Nanobody substitutions against a Roseiflexus Mrr domain protein

An arginine stands out in the strand region of this site, near exposed leucines and a helical surface that mixes acidic and hydrophobic side chains. The target is a type IV restriction endonuclease Mrr domain-containing protein from Roseiflexus, possibly a single domain of it, and the binder is a 114-residue nanobody. All structures and affinity changes here come from computation, and none has been tested at the bench.

Target sequence: MVKRSKPPDFERMAREAGYRITGIEQLRSNRWLLTLSDGNGRTVLVLAQARSLIGSADVQDLWELVRLRNPATGILLALDGSFSPTAHHTCAELRDQRLHLCTSLPSAAISAVEQSSANGAFASSR

Starting nanobody: QVQLVESGGGLVQAGGSLRLSCAASGSIYDANRVGWYRQAPGKQRELVAAILGYSLIVYADSVKGRFTLSRDNAKNTVYLQMNSLKPEDTAVYYCNVLTDEEYWGQGTQVTVSS

Backbone model:
Amino acid sequence: MVKRSKPPDFERMAREAGYRITGIEQLRSNRWLLTLSDGNGRTVLVLAQARSLIGSADVQDLWELVRLRNPATGILLALDGSFSPTAHHTCAELRDQRLHLCTSLPSAAISAVEQSSANGAFASSR
Amino acid sequence: QVQLVESGGGLVQAGGSLRLSCAASGSIYDANRVGWYRQAPGKQRELVAAILGYSLIVYADSVKGRFTLSRDNAKNTVYLQMNSLKPEDTAVYYCNVLTDEEYWGQGTQVTVSS
Repeated sequence: MVKRSKPPDFERMAREAGYRITGIEQLRSNRWLLTLSDGNGRTVLVLAQARSLIGSADVQDLWELVRLRNPATGILLALDGSFSPTAHHTCAELRDQRLHLCTSLPSAAISAVEQSSANGAFASSR
Repeated sequence: QVQLVESGGGLVQAGGSLRLSCAASGSIYDANRVGWYRQAPGKQRELVAAILGYSLIVYADSVKGRFTLSRDNAKNTVYLQMNSLKPEDTAVYYCNVLTDEEYWGQGTQVTVSS
């Protein structure tokens, strides 16, 4: 396989954050598009990148995907790195509340008790 | 560095067709984004069509079904086939490539007369 030898464990990452994966597309050796579902049936689109620095052009790519697929939430996920100041600036200037820049998947428990229960709200840390 | 040279613009009647080409001086196979933006007078630059990664192609809603983006990796060239052109498509069209850096062509004028 030319793309990558070891892809990230997206299933574990999504499950731990309270999402179910409904689609994975590898766009490049270091770039994936994930489609997630939360417990309320809302779609979350994740553009995941294994790069040390994520810039403003990557934010633009997420925005175009969000406009195409109209998810409830779009996440630019930095797997191995961080966001440049220009990435944060670009995200703010687009004024699209669906866009988020993250270094880990945020919990699906935005307002859903069902999501919190599914993520182990009743599972004790034993 | 990647240099981008657009060609294929011009004047065309409404309902007509044009094919834009963008020749890159280096490989575009591993680009995060390869595509076309356009800017009409007095408007902001907008996405027309892009290949995101290997095979995902996105189009602006205003051009879906009329424009087709393709590329020839052996020639490091990206194409925009524009059919059923409308006066609203009049703009300067820019080739765009994102690798670790973002590259822009100088632009090619497309004018669609009514």

Numbering is sequential along each chain and follows no antibody scheme. In the starting model, CDR1 and CDR2 meet the target's strand residues Leu27, Arg28 and Arg31. The binder's Arg33 forms a salt bridge with the target's helical Asp61, while CDR2 and the framework cover Glu64, Leu65 and Leu68. CDR3 reaches the target's Ala57 and Arg51. Each mutant is built on and compared with the template, the best design up to that point. Substitutions always refer to the binder.

Tyr54Phe removes the hydroxyl from a CDR2 residue that lies against the target's Leu27 and Arg28 and shares a backbone hydrogen bond with Leu27. Predicted affinity holds steady. Phenylalanine keeps all these contacts, so the hydroxyl seems dispensable. The template is unchanged.

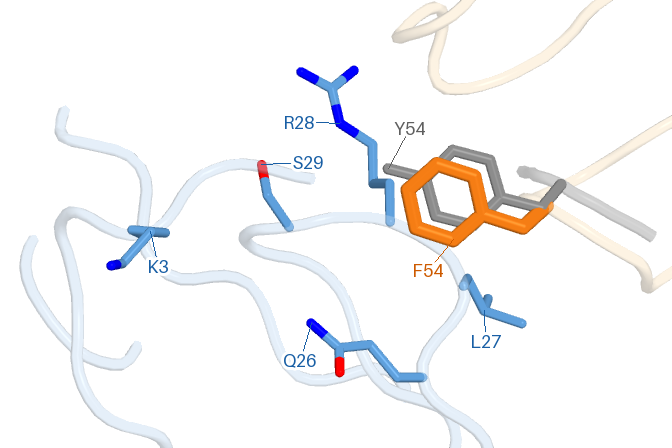
Tyr54Phe beside target Leu27 and Arg28, with the old side chain in gray, the new one in orange and target residues in blue. Each close-up shows one of several predicted models, with close polar atoms joined by dashes; only those that persist from model to model count as bonds in the text.

Leu52Ala shortens a CDR2 side chain resting on the target's Leu65. Predicted affinity falls, and the mutant is set aside. The complex cannot be modelled reliably, perhaps because a methyl group is too short to cover the helix.

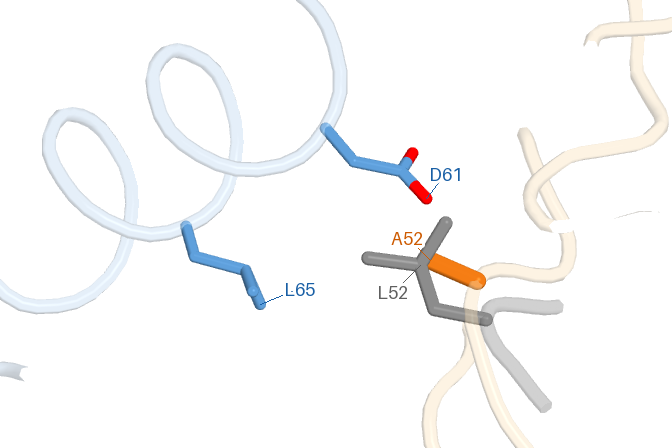
Leu52Ala with target Asp61 and Leu65.

Asn32Leu replaces a CDR1 residue that hydrogen-bonds to the target's Arg28 and touches both it and Arg31. Here predicted affinity rises. Leucine gives up that hydrogen bond, keeps a backbone bond to Arg31, and lies against Arg28, Arg31 and Arg51. Arginine has a long hydrocarbon stem, and burying it probably repays the lost polar contact, even though the binder's Arg71 now sits near the like charge of Arg28. This mutant becomes the template.

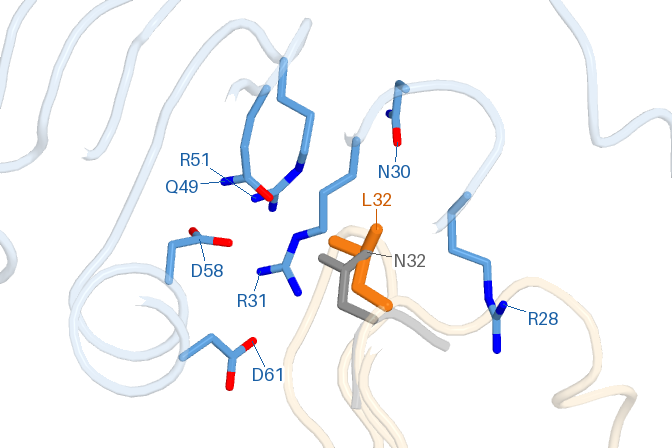
Asn32Leu among target Arg28, Arg31 and Arg51.

Leu52Phe puts an aromatic ring where leucine touches only the target's Leu65. The result is a large rise in predicted affinity. The ring spreads across Asp61, Glu64, Leu65 and Leu68, and the nanobody shifts: its Leu32 trades Arg51 for Ala57, and in its framework Tyr37 hydrogen-bonds to Glu64 and Leu47 reaches Leu68. Broader coverage of the helix likely outweighs the contacts that the binder's Arg33 loses. Phe52 is carried forward.

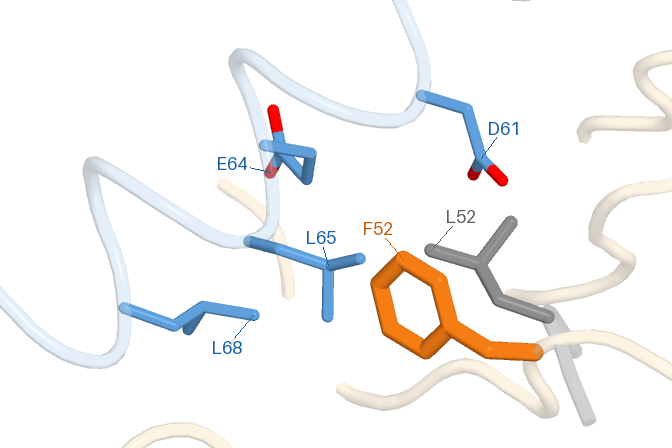
Leu52Phe against target Asp61, Glu64, Leu65 and Leu68.

Phe52Gly/Tyr54Arg removes that ring from the helix and replaces the tyrosine beside the target's Leu27 and Arg28. Predicted affinity falls steeply, and no dependable binding mode emerges. Either the emptied space or a positive charge next to Arg28 could be responsible. Neither substitution is kept.

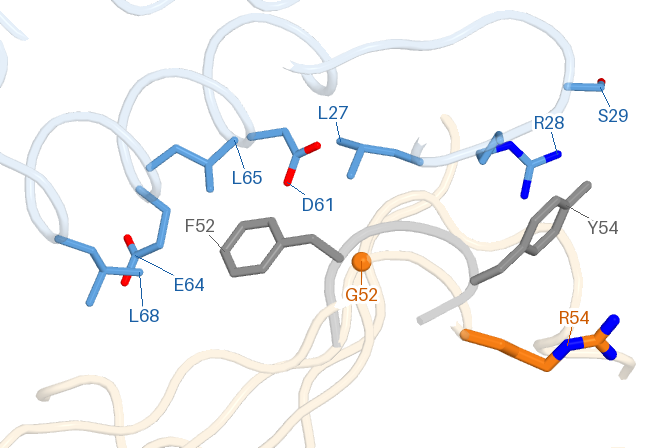
Phe52Gly/Tyr54Arg laid onto the template's pose, with target Leu27, Arg28 and the helix from Asp61 to Leu68.

Tyr54Glu/Val58Ile changes the same tyrosine along with a CDR2 valine touching the target's Leu68. With this pair, predicted affinity rises. Glu54 keeps the backbone bond to Leu27 and adds a salt bridge to Arg28, the binder's Gly53 gains a backbone hydrogen bond to Arg28, and Ile58 stays on Leu68. Charge pairing is an appealing explanation, but the larger isoleucine may also contribute. Both enter the template.

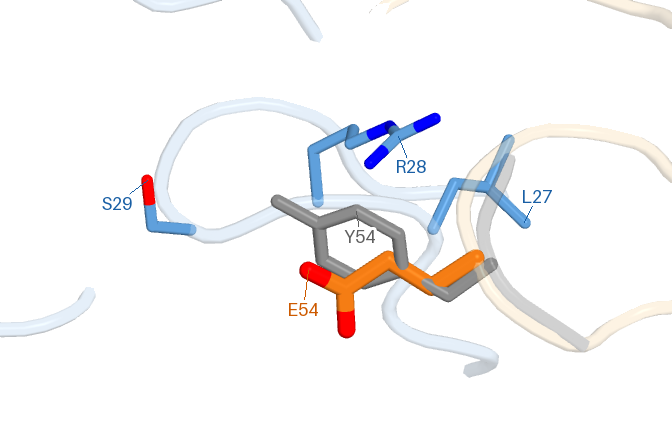
Tyr54Glu near target Leu27, Arg28 and Ser29.

Asp30Ser neutralizes a CDR1 residue that by now only grazes the target's Arg28. Predicted affinity is essentially unchanged. Serine is just as peripheral, suggesting that an acid gains little from merely being near the arginine. Asp30 stays.

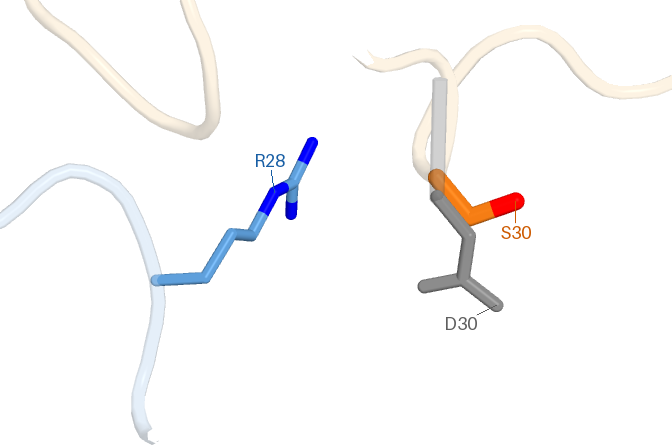
Asp30Ser near target Arg28.

Gly53Glu/Ile58Val adds a side chain to the glycine bonded to the target's Arg28 and restores valine against Leu68. A sharp fall in predicted affinity follows, with no credible placement of the nanobody. Valine served in earlier templates, so suspicion rests on Glu53, which may crowd the interface or distort the loop, although it is not tested alone. The pair is dropped.

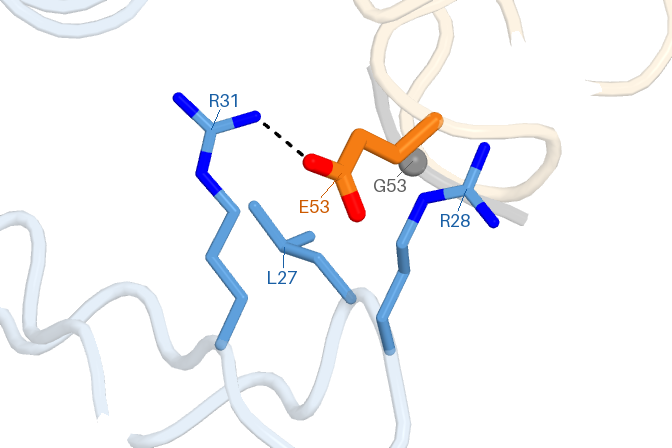
Gly53Glu with target Leu27, Arg28 and Arg31.

Phe52Trp/Asp100Leu enlarges the ring on the target's helix and replaces a CDR3 aspartate that now scarcely reaches Ala57. Predicted affinity falls a long way. Trp52 touches Leu27, Glu64, Leu65 and Leu68 and hydrogen-bonds to Asp61, while Leu100 stays marginal. These contacts do not explain the loss; a strained fit or the missing negative charge might. The template stands.

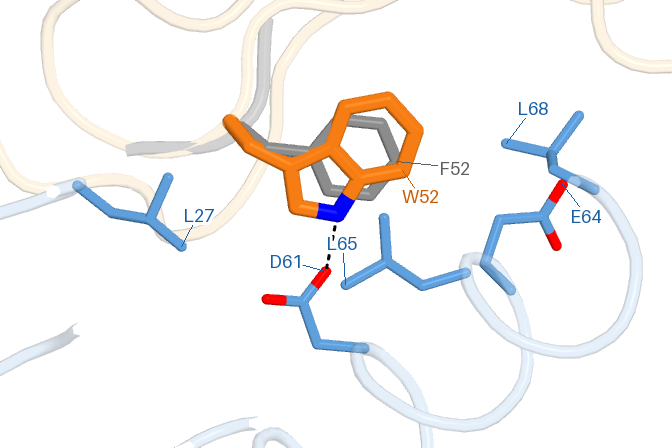
Phe52Trp with target Leu27, Asp61, Glu64, Leu65 and Leu68.

Tyr29Ala trims a CDR1 residue whose backbone hydrogen-bonds to the target's Arg28. Predicted affinity barely moves. Alanine makes the same bond, which needs no ring, though the bond from the binder's Gly53 to Arg28 disappears. Tyr29 is retained.

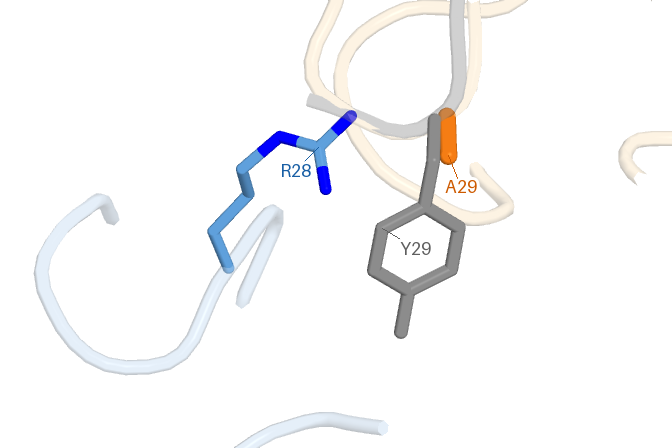
Tyr29Ala beside target Arg28.

Leu56Ile moves the branch point of a CDR2 side chain lying on the target's Glu25 and Leu27. Small as the change is, predicted affinity falls sharply. Isoleucine touches the same residues, but the binder's Leu32 slips from Ala57 and Asp58 toward Arg28 and Arg51. Branching next to the backbone may disturb how the whole interface seats. Leu56 stays.

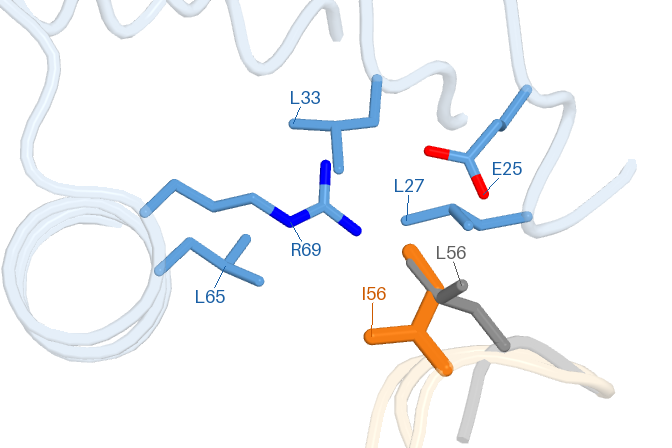
Leu56Ile with target Glu25, Leu27 and Leu33.

Leu32Arg introduces a charge where leucine sits among the target's Arg31, Ala57 and Asp58. Predicted affinity falls. The arginine forms a salt bridge with Asp58 but also comes close to Arg31 and Arg51, and their repulsion probably outweighs it. The substitution is discarded.

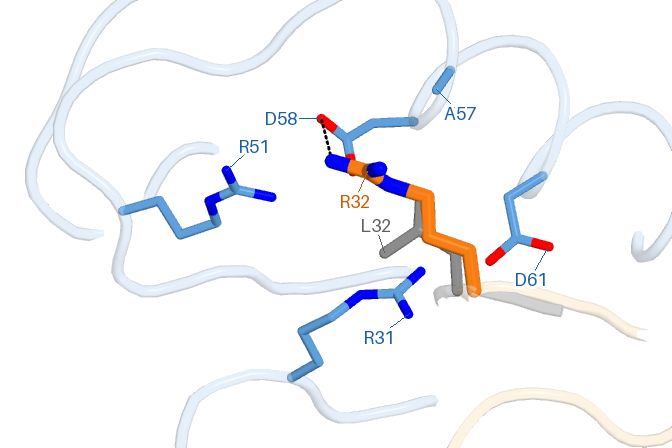
Leu32Arg among target Arg31, Arg51, Ala57 and Asp58.

Ala31Leu/Phe52Leu enlarges a CDR1 residue whose backbone bonds to the target's Arg28 and returns leucine to the ring's place on the helix. The fall in predicted affinity is large. Leu31 keeps the backbone bond, but Leu52 reaches only Leu65, the pose shifts, and the binder's Leu32 leaves Ala57 and Asp58. Undoing the earlier gain at position 52 could suffice to explain this, so the effect of Leu31 is unknown. Neither is adopted.

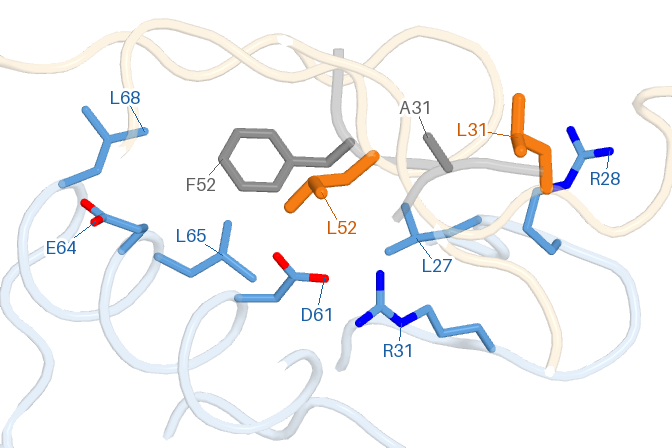
Ala31Leu/Phe52Leu with target Arg28, Asp61, Glu64, Leu65 and Leu68.

Leu32Asn restores the original amide in place of the leucine touching the target's Arg31, Ala57 and Asp58. Predicted affinity falls markedly. Asparagine contacts only Arg31, supporting the idea that this spot favors a nonpolar side chain. Leucine remains.

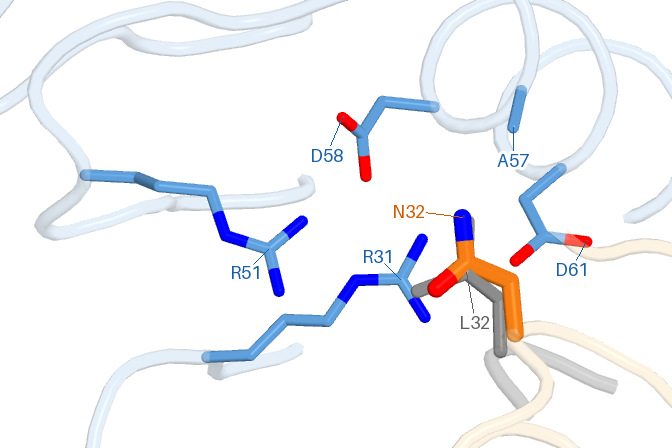
Leu32Asn with target Arg31, Ala57 and Asp58.

Leu98Asn makes a similar exchange in CDR3, where leucine rests on the target's Ala57 and Asp61. Again predicted affinity falls steeply. Asparagine hydrogen-bonds to Asp61 and the Ala57 backbone, while the binder's Arg33 loses contact with Glu64. The new bonds may only replace those made with water, leaving the lost hydrophobic burial unpaid. Leu98 is kept.

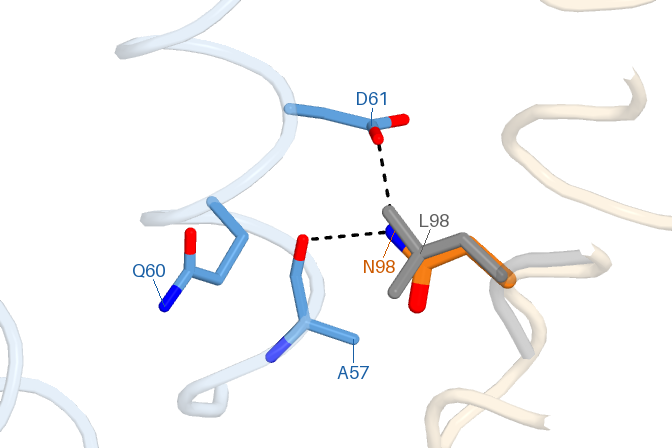
Leu98Asn with target Ala57, Gln60 and Asp61.

Leu32Ala/Leu56His alters the leucine by the target's Arg31, Ala57 and Asp58 together with the one on Glu25 and Leu27. Predicted affinity suffers a large fall, and the model finds no trustworthy arrangement. Both positions have proved sensitive alone, so either could be at fault. The template is unaltered.

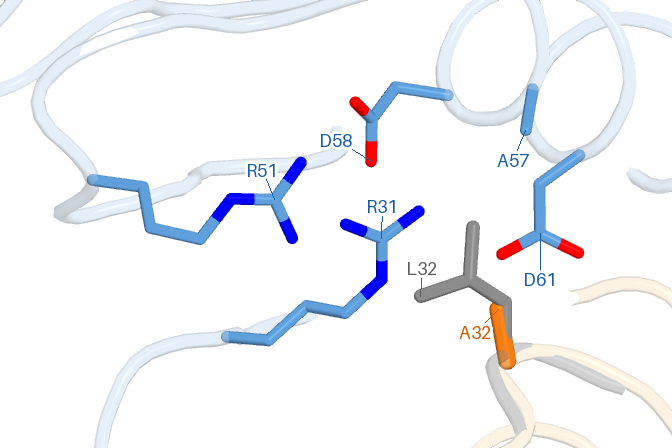
Leu32Ala laid onto the template's pose, with target Arg31, Ala57 and Asp58.

Phe52Ile swaps the ring spanning the target's Asp61, Glu64, Leu65 and Leu68 for a branched aliphatic group. Predicted affinity falls far below the template's. Like leucine, isoleucine reaches only Leu65, and the binder's Leu32 again leaves Ala57 and Asp58. Hydrophobicity without the ring's breadth appears insufficient, and Phe52 stays.

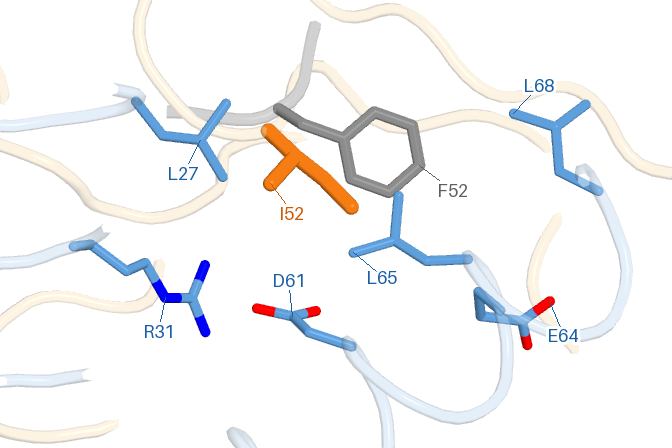
Phe52Ile against target Asp61, Glu64, Leu65 and Leu68.

Tyr29His places a smaller, polar ring on the residue whose backbone bonds to the target's Arg28. No appreciable change in predicted affinity results. As with alanine, that bond survives and the one from the binder's Gly53 is lost, so this side chain seems to matter little. The template keeps tyrosine.

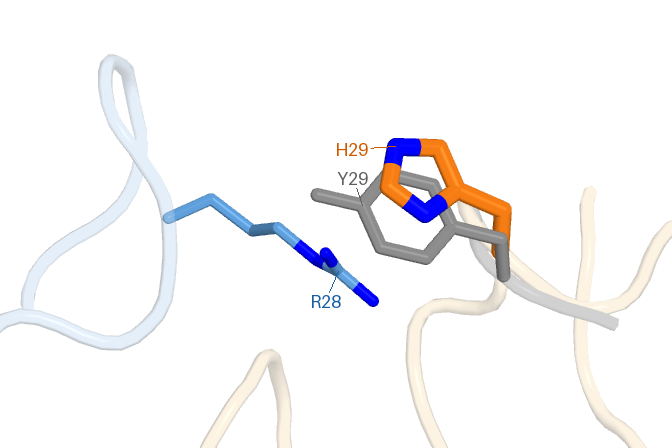
Tyr29His beside target Arg28.

Leu56Trp sets a bulky indole where leucine meets the target's Glu25 and Leu27. Predicted affinity falls heavily, and the nanobody's position becomes uncertain. The ring is probably too large for a spot that seems to demand leucine's shape. The mutant is not kept.

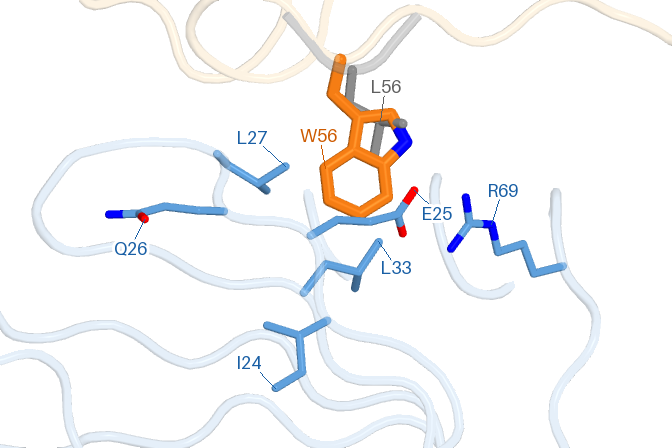
Leu56Trp laid onto the template's pose, with target Glu25, Leu27 and Leu33.

The best design overall is Asn32Leu/Leu52Phe/Tyr54Glu/Val58Ile, with a confidently modelled interface and a predicted affinity far above that of the starting nanobody.

Final nanobody: QVQLVESGGGLVQAGGSLRLSCAASGSIYDALRVGWYRQAPGKQRELVAAIFGESLIIYADSVKGRFTLSRDNAKNTVYLQMNSLKPEDTAVYYCNVLTDEEYWGQGTQVTVSS

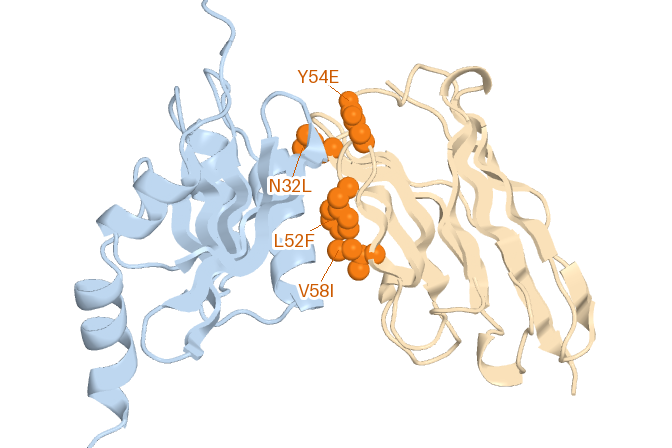
The whole final complex, with the target in pale blue, the binder in pale orange and the side chains that differ from the start as orange spheres.

The predictions favor a binder that covers this target with closely fitted hydrophobic side chains. Phenylalanine at binder position 52 spans the target's helix from Asp61 to Leu68, flanked by the binder's Tyr37, Leu47 and Ile58, while Arg33 pairs with Asp61. Leucine is preferred at position 32 against the target's Arg31, Ala57 and Asp58, at 56 against Glu25 and Leu27, and at 98 against Ala57 and Asp61. The target's Arg28 is held by backbone hydrogen bonds and by the binder's Glu54, whose apparent benefit is seen only together with Ile58. Positions 29 and 30 tolerate the changes tried, and Gly53 is probably best left alone.

The models argue against small or aliphatic residues at 52, isoleucine or tryptophan at 56, positive charge at 32, and exchanging the leucines at 32 or 98 for asparagine. On this surface, an added hydrogen bond or salt bridge is not predicted to make up for losing a well-fitted nonpolar contact.